# Tuning a nanobody against an MdoG C-terminal domain

An arginine projects from a beta strand in the middle of this site, with an aspartate and a tyrosine flanking it on the same face. The target is a bacterial glucan biosynthesis periplasmic MdoG C-terminal domain-containing protein, and the binder is a nanobody. Nothing here is measured in a lab: structures and outcomes are both computed.

Target: MPDQNPELGTVQATRTGIGGVVGQPRTYFSWRFAVDFSGGTLSMMDRHAGVEAVVSASRGEVELVSARPLHSINGFRAMFDLVPDDSTDPIDIRLYLRLGTQALTETWLYQYHPPAPEARPL

Starting nanobody: QVQLQESGGGLVQAGGSLRLSCKASGIIFSIYDMTWYRQAPGKERELVALITSEGLPSTVDSVKGRFTISRDNVQNTVYLEMNNLKPEDTAVYYCNANRWELRIAYWGQGTQVTVSS

The predicted pose of the binder on its target:
């Protein structure tokens, strides 16, 4: 069935907080995003599906990218940390889930307003 | 020379509709993500809608269900169809062409949309 346009999953929730690895000292500031997707073809997938998060930001560095099944919503949780640059200007971010070359979700769009560098917790 | 030229703005009554266009030249249009931003007086520029190079559209929550983004890779044009316009949609709307991983972004000069109550 070429040119099939399967129903895309949609954003259920966005949560943010301080970034880093639990149990490790933080040596720089980062901000963590967790984005829950459900619906569409996601409802037919399992933890072994090879689903990946595609994350892009207008500035700064994206790290610790993952996409994991979240069985409570029959969907996936995408996660990443953003290390902002030294600017306080907004950073625009997009995120979606895919399997191979097939997009599985709508694109999550977010405008992050980083704190001034001197106000960032470590 | 890269150029992005927006058009289709104007004055409209609340509840009305407008269709913005942005024609691109000087780039390989089909490989760019295309984005509409807007900036109201005294506010920072905000994302409105994005369509990926593969044609996957998305809109921010404040305009979901009212705005539709689309692209025509033959005409090198991105569109923003705006329905059920509200006074809070009043802004200058900017077209953006983006290659995120390369940190390449081009901007148009903007088109004014004014929604009167």
């Amino acid at each position: 069935m070429p040119d099939q346009n399967p129903e895309l999953g949609t954003v259920q929730a966005t949560r943010t907080g301080i970034g880093g690895v639990v149990g490790q000292p933080r040596t720089y500031f980062s901000w963590r995003f967790a984005v829950d997707f459900s619906g569409g073809t996601l409802s037919m997938m399992d933890r072994h599906a090879g689903v990946e998060a595609v994350v892009s930001a207008s500035r700064g560095e994206v790290e610790l990218v993952s996409a994991r099944p979240l069985h409570s919503i029959n969907g996936f949780r995408a996660m990443f940390d953003l290390v902002p640059d030294d600017s306080t200007d907004p950073i625009d971010i997009r995120l979606y889930l895919r399997l191979g070359t097939q997009a599985l979700t709508e694109t999550w769009l977010y405008q992050y307003h980083p704190p001034a560098p001197e106000a960032r917790p470590l | 020379q890269v150029q992005l030229q927006e058009s289709g703005g104007g004055l409209v009554q609340a509840g009305g509709s407008l269709r913005l266009s942005c024609k691109a030249s000087g780039i390989i249009f089909s490989i760019y993500d295309m984005t509409w931003y807007r900036q109201a007086p005294g506010k920072e520029r905000e994302l409105v809608a994005l369509i990926t190079s593969e044609g996957l559209p998305s809109t921010v929550d404040s305009v979901k269900g009212r705005f539709t983004i689309s692209r025509d890779n033959v005409q090198n044009t991105v569109y923003l169809e705006m329905n059920n316009l509200k006074p809070e949609d009043t802004a200058v709307y900017y077209c953006n062409a983006n290659r995120w991983e390369l940190r390449i972004a081009y901007w148009g000069q903007g088109t004014q949309v004014t929604v009167s109550s």

Numbering runs sequentially along each chain, not by an antibody scheme. Each design is compared with the parent sequence, meaning the best one so far.

## CDR2 and the surface around target Leu109

S58I replaces a binder serine that hydrogen-bonds to the backbone of target Thr107 and rests against Thr107 and Leu109. Following S58I, the nanobody is predicted to bind far more weakly. It cannot be placed reliably, perhaps because a branched side chain does not fit here.

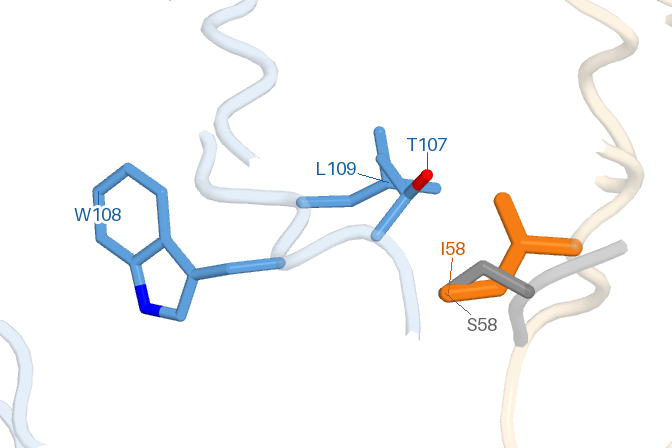
S58I beside target Thr107 and Leu109, with the old side chain gray, the new one orange and target residues blue. Throughout, dashed lines are the polar contacts of just the one model drawn; the description keeps to bonds found in a majority of the models.

L50A shortens a CDR2 leucine lying against target Leu109. Predicted affinity improves, and L50A enters the parent sequence. Ala50 still reaches Leu109, while target Arg94 gains packing from binder Asp33 and a hydrogen bond from binder Asn98. Less bulk probably lets these neighbors settle around the arginine.

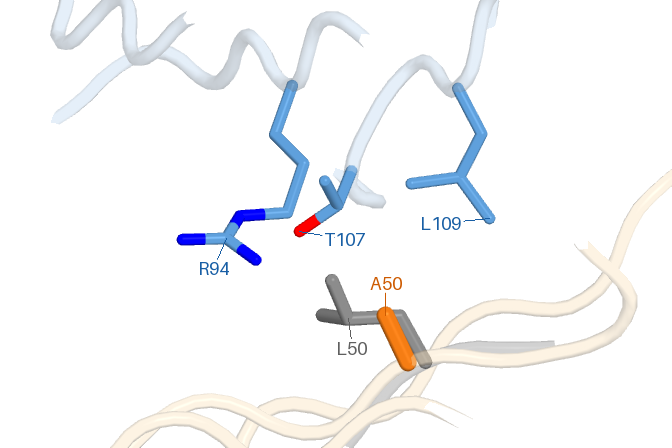
L50A with target Arg94, Thr107 and Leu109.

L56S changes a CDR2 leucine that contacts target Tyr96 and Ala103. In the prediction, this looks like neither a better nor a worse binder than the parent sequence, so Leu56 stays. The serine hydrogen-bonds to target Thr105 and Thr107, and binder Thr52 and Glu54 engage Tyr96. However, the framework loses contacts with target Asp92, Gln111 and His113, which may cancel the gain.

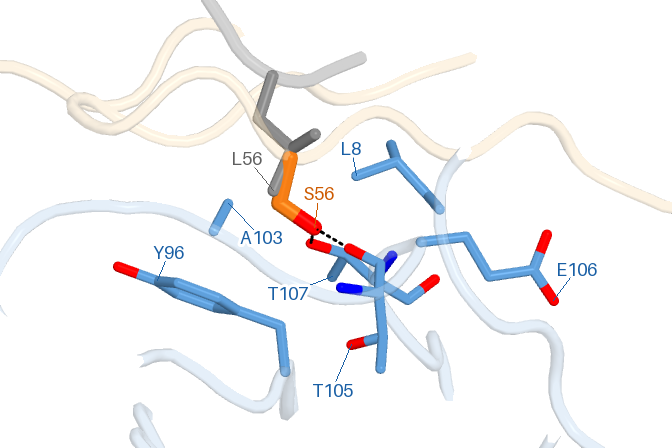
L56S with target Tyr96, Ala103, Thr105 and Thr107.

## CDR1 at target Arg94, and the end of CDR2

T35D puts an acid in place of a CDR1 threonine that only grazes target Arg94. Computed affinity is sharply reduced, even though Asp35 forms a salt bridge with Arg94. The contacts do not explain this; one possibility is that stripping water from a second carboxylate near binder Asp33 costs more than the bridge returns.

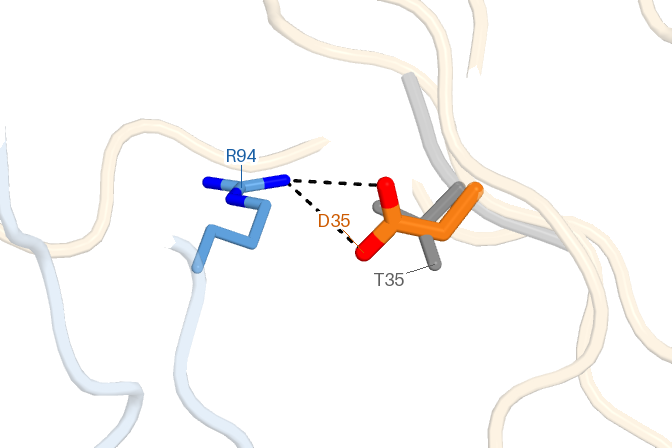
T35D with target Arg94.

D33S removes the CDR1 aspartate that lies against target Arg94 and forms a salt bridge with it. The prediction makes this a major setback. No dependable binding mode emerges, suggesting that a short, neutral hydroxyl cannot stand in for the charge.

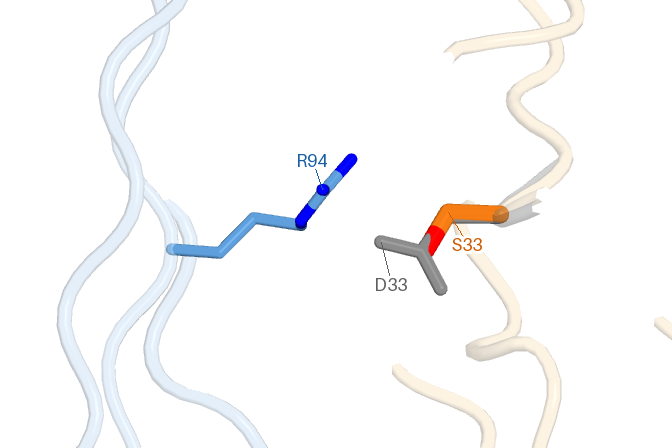
D33S near target Arg94, with the variant overlaid on the parent's pose.

T59R lengthens a CDR2 residue that only brushes target Leu109. The variant is expected to keep its affinity, and is not adopted. Arg59 forms a salt bridge with target Asp3, but binder Ser58 loses its hydrogen bond to target Thr107. The two may offset, or a peripheral charge pair may simply be worth little.

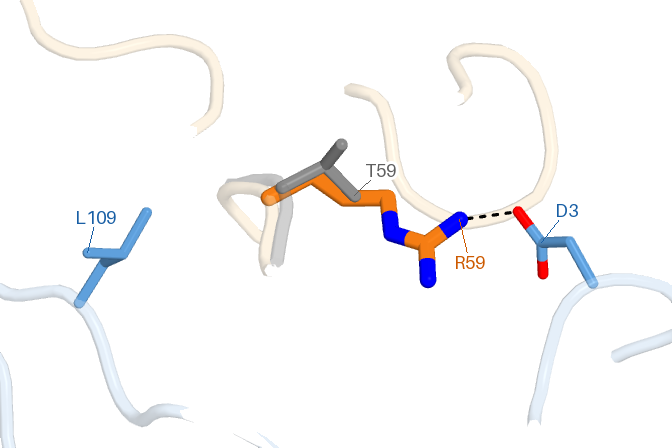
T59R with target Asp3 and Leu109.

D33W swaps the binder's salt-bridge partner for target Arg94 for an aromatic ring. Following D33W, modelled binding is far weaker, with no trustworthy placement. Tryptophan can stack with arginine, but here that apparently cannot replace a compact acid.

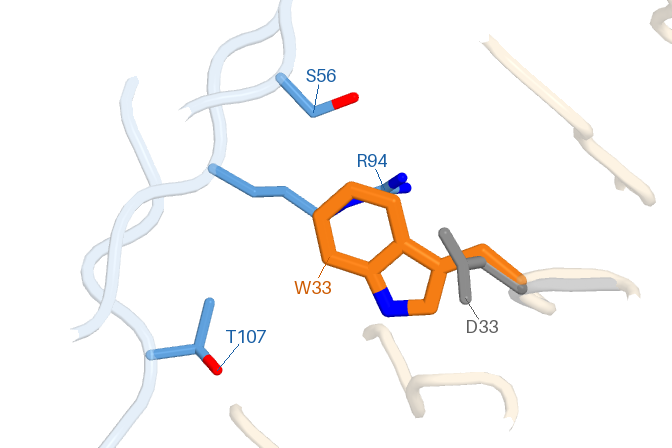
D33W overlaid on the parent's pose, near target Ser56, Arg94 and Thr107.

S58G deletes the binder side chain that touches target Thr107 and Leu109 and hydrogen-bonds to the Thr107 backbone. Predicted affinity improves greatly, making L50A+S58G the parent sequence. Gly58 itself makes little contact, but the backbones of binder Leu56 and Pro57 now hydrogen-bond to Thr107. Binder Leu47 gains contact with target Gln111, while binder Arg45 and Val60 each give up a contact. Glycine's size and flexibility probably let the CDR2 main chain approach more closely.

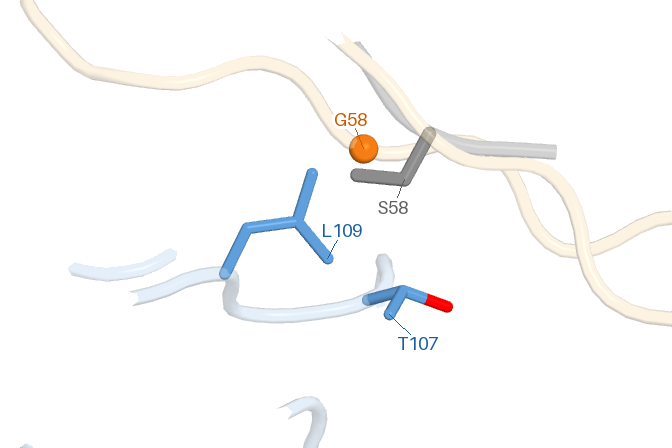
S58G with target Thr107 and Leu109.

D33R reverses the charge of the binder aspartate paired with target Arg94. As modelled, this looks like a far worse binder than the parent sequence. Its position on the target is uncertain, plausibly because repulsion replaces the salt bridge.

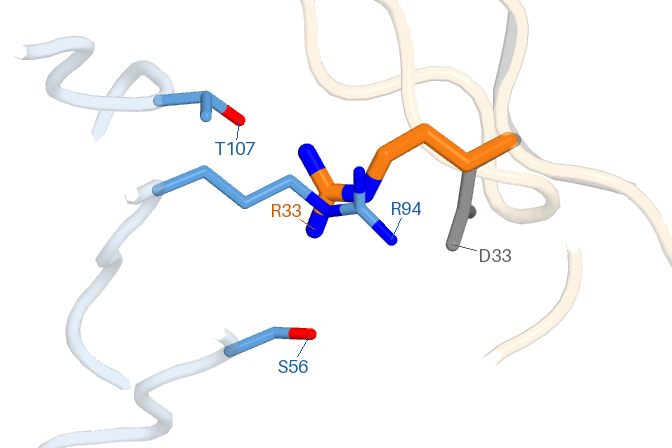
D33R overlaid on the parent's pose, near target Ser56, Arg94 and Thr107.

## CDR2 and CDR3, on either side of the site

L56S now comes in the Gly58 background, where binder Leu56 touches target Leu8, Tyr96 and Ala103 and bonds to Thr107 through its backbone. Computed affinity is improved, and the parent sequence becomes L50A+L56S+S58G. The serine keeps that backbone bond and the Tyr96 contact, adding hydrogen bonds to the Thr107 side chain and the backbones of target Thr105 and Thr107. Binder Thr52 and Glu54 again engage Tyr96. In the framework, Leu47 trades target Gln111 for Leu109, and Glu44 loses its bond to target His113. Since the same mutation is neutral without Gly58, the glycine probably positions the loop to profit from it.

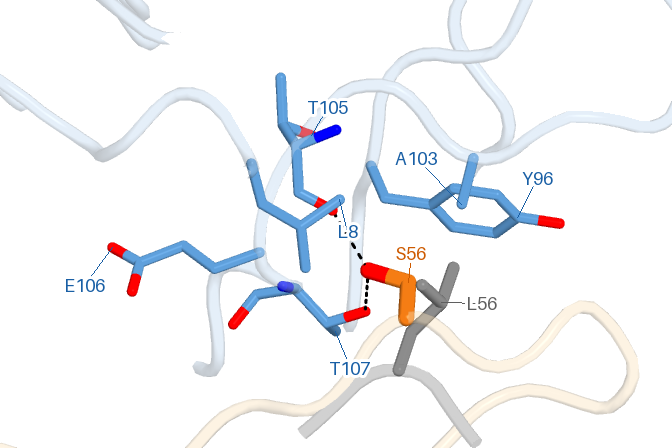
L56S with target Leu8, Tyr96, Thr105 and Thr107.

R103K alters a CDR3 arginine that forms a salt bridge with target Glu61 and hydrogen-bonds to the Gly60 backbone. It is predicted to be a wash, so Arg103 stays. Lys103 only skims Glu61, which suggests that the arginine's exact bonds are dispensable and a nearby positive charge may suffice.

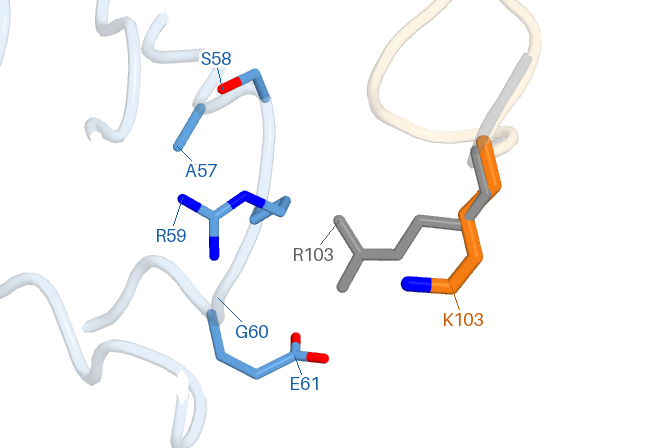
R103K with target residues Ala57 through Glu61.

W100Q replaces the CDR3 tryptophan spanning target Ser56, Ala57, Ser58, Asp92 and Arg94. The variant loses much of its predicted affinity. Gln100 reaches only target Ser56, and binder Asn98 and Arg103 lose their links to target Arg94 and Glu61, respectively. The broad ring likely both covers this patch and braces CDR3.

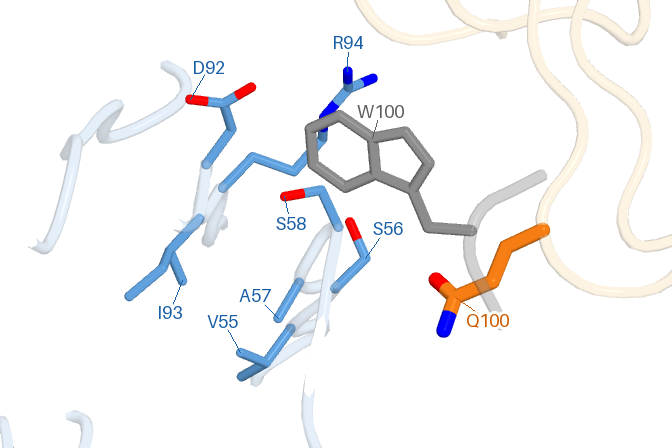
W100Q with target Ser56, Ala57, Ser58, Asp92 and Arg94.

G58P puts a ring at the CDR2 glycine that lightly touches target Thr107 and Leu109. Following G58P, binding is expected to be far weaker. Pro58 meets target Leu8 and binder Glu44 regains target His113, but binder Thr52, Glu54 and Ser56 lose contacts with target Tyr96, Thr101 and Thr105, respectively. Proline's bulk and restricted backbone probably distort the loop.

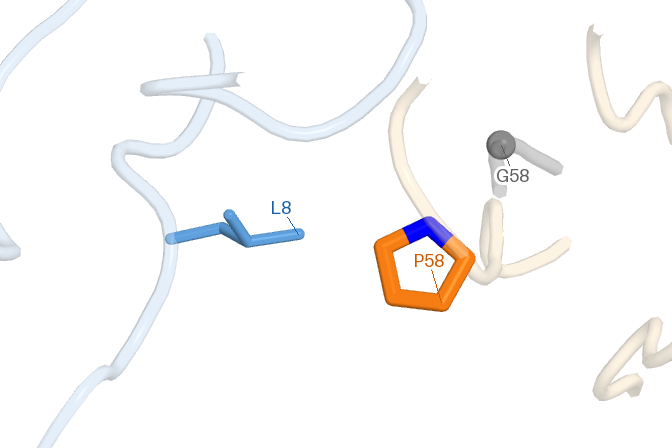
G58P near target Leu8, with the parent overlaid on the new pose.

T59N changes the binder threonine at the fringe of target Leu109. Predicted affinity is unaltered, and the mutation is left behind. Asn59 only grazes target Thr107 and Leu109, while binder Glu44 picks up target Pro90. Together with T59R, this points to a tolerant position.

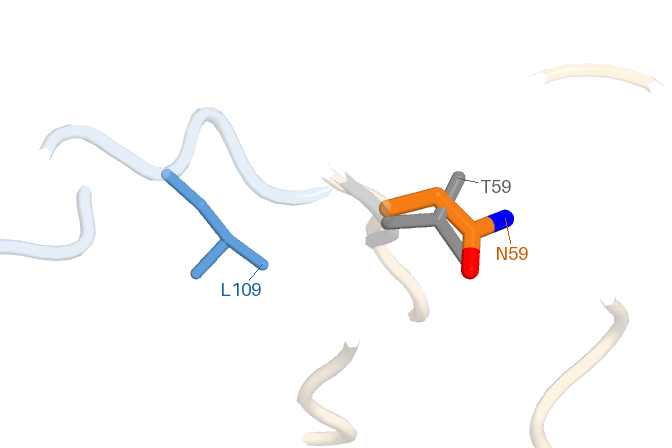
T59N with target Leu109.

R103P removes the binder arginine that engages target Gly60 and Glu61. In the prediction, it looks like a worse binder than the parent sequence. Pro103 makes no lasting contact with the target. Given that lysine is tolerated, the cause may be the lost charge, a constrained CDR3 backbone, or both.

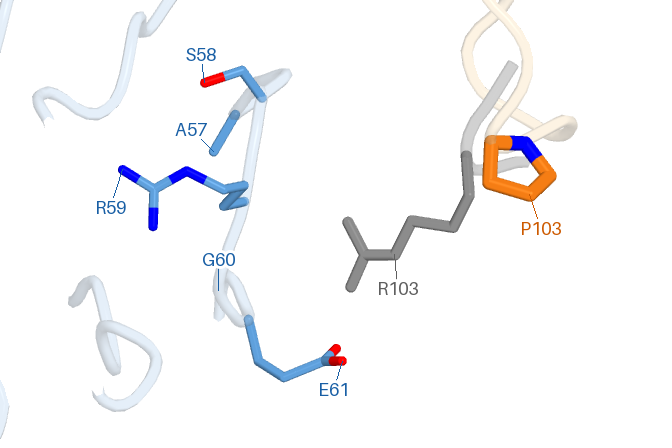
R103P with target residues Ala57 through Glu61.

G58H adds an imidazole where the binder glycine skirts target Thr107 and Leu109. Modelled affinity is greatly reduced, and no reliable complex emerges. As with isoleucine and proline, there seems to be too little room.

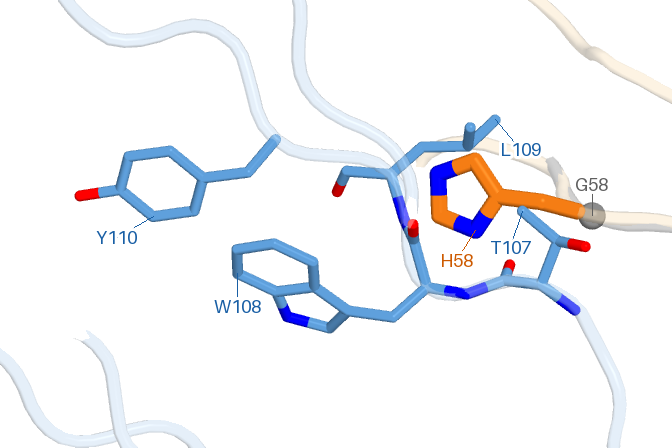
G58H overlaid on the parent's pose, near target residues Thr107 through Tyr110.

W100D substitutes a small acid for the binder ring covering target Ser56 through Ser58, Asp92 and Arg94. This is predicted to be a large setback. Asp100 holds no stable contact and the nanobody shifts, separating binder Asp33 from target Arg94 and binder Leu47 from target Asp92. Losing the ring is probably the main cost, as with glutamine, and repulsion from Asp92 may add to it.

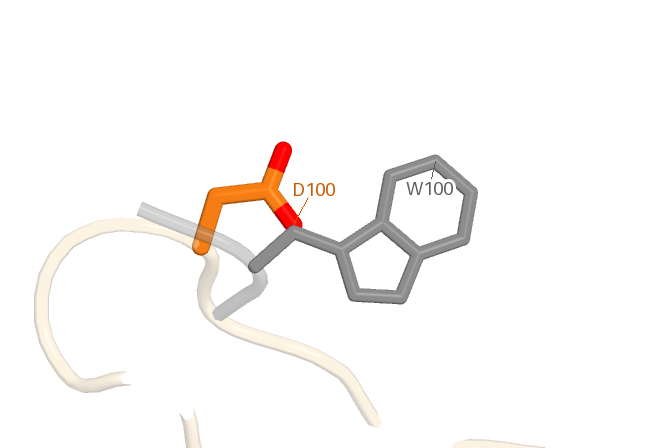
W100D, with the parent overlaid on the new pose and no target residue near enough to draw.

## The whole interface

The best design is L50A+L56S+S58G, which has a confidently modelled interface and is predicted to bind far better than the starting nanobody.

Final sequence: QVQLQESGGGLVQAGGSLRLSCKASGIIFSIYDMTWYRQAPGKERELVAAITSEGSPGTVDSVKGRFTISRDNVQNTVYLEMNNLKPEDTAVYYCNANRWELRIAYWGQGTQVTVSS

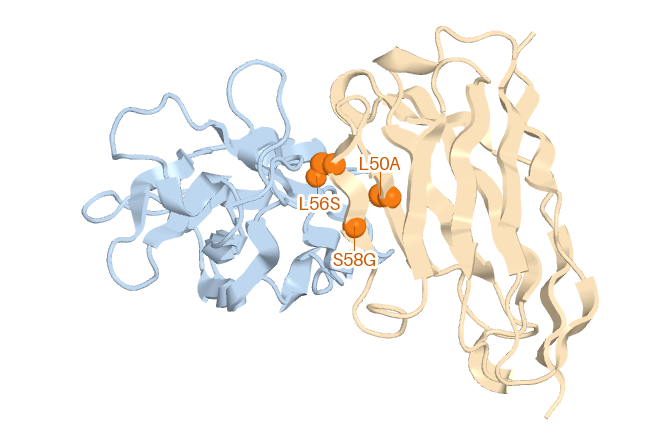
The final complex, with the target pale blue, the binder pale orange and the mutated side chains as orange spheres.

The predictions favor an acid at binder position 33 to pair with target Arg94, and a broad aromatic, Trp100, covering the adjacent strands. Binder Asn98 also bonds to Arg94, and either arginine or lysine serves at position 103. Framework Tyr37 and Leu47 meet target Asp92, while binder Glu54 and Lys64 pair with target Arg98 and Glu106, though no mutation tests these four.

In CDR2, the predictions favor small residues: alanine at 50, glycine at 58 and, with that glycine present, serine at 56 to hydrogen-bond with target Thr105 and Thr107. Position 59 accepts both substitutions tried. The changes predicted to hurt are bulk at 58, proline at 58 or 103, an extra acid at 35, and every tested replacement of Asp33 or Trp100.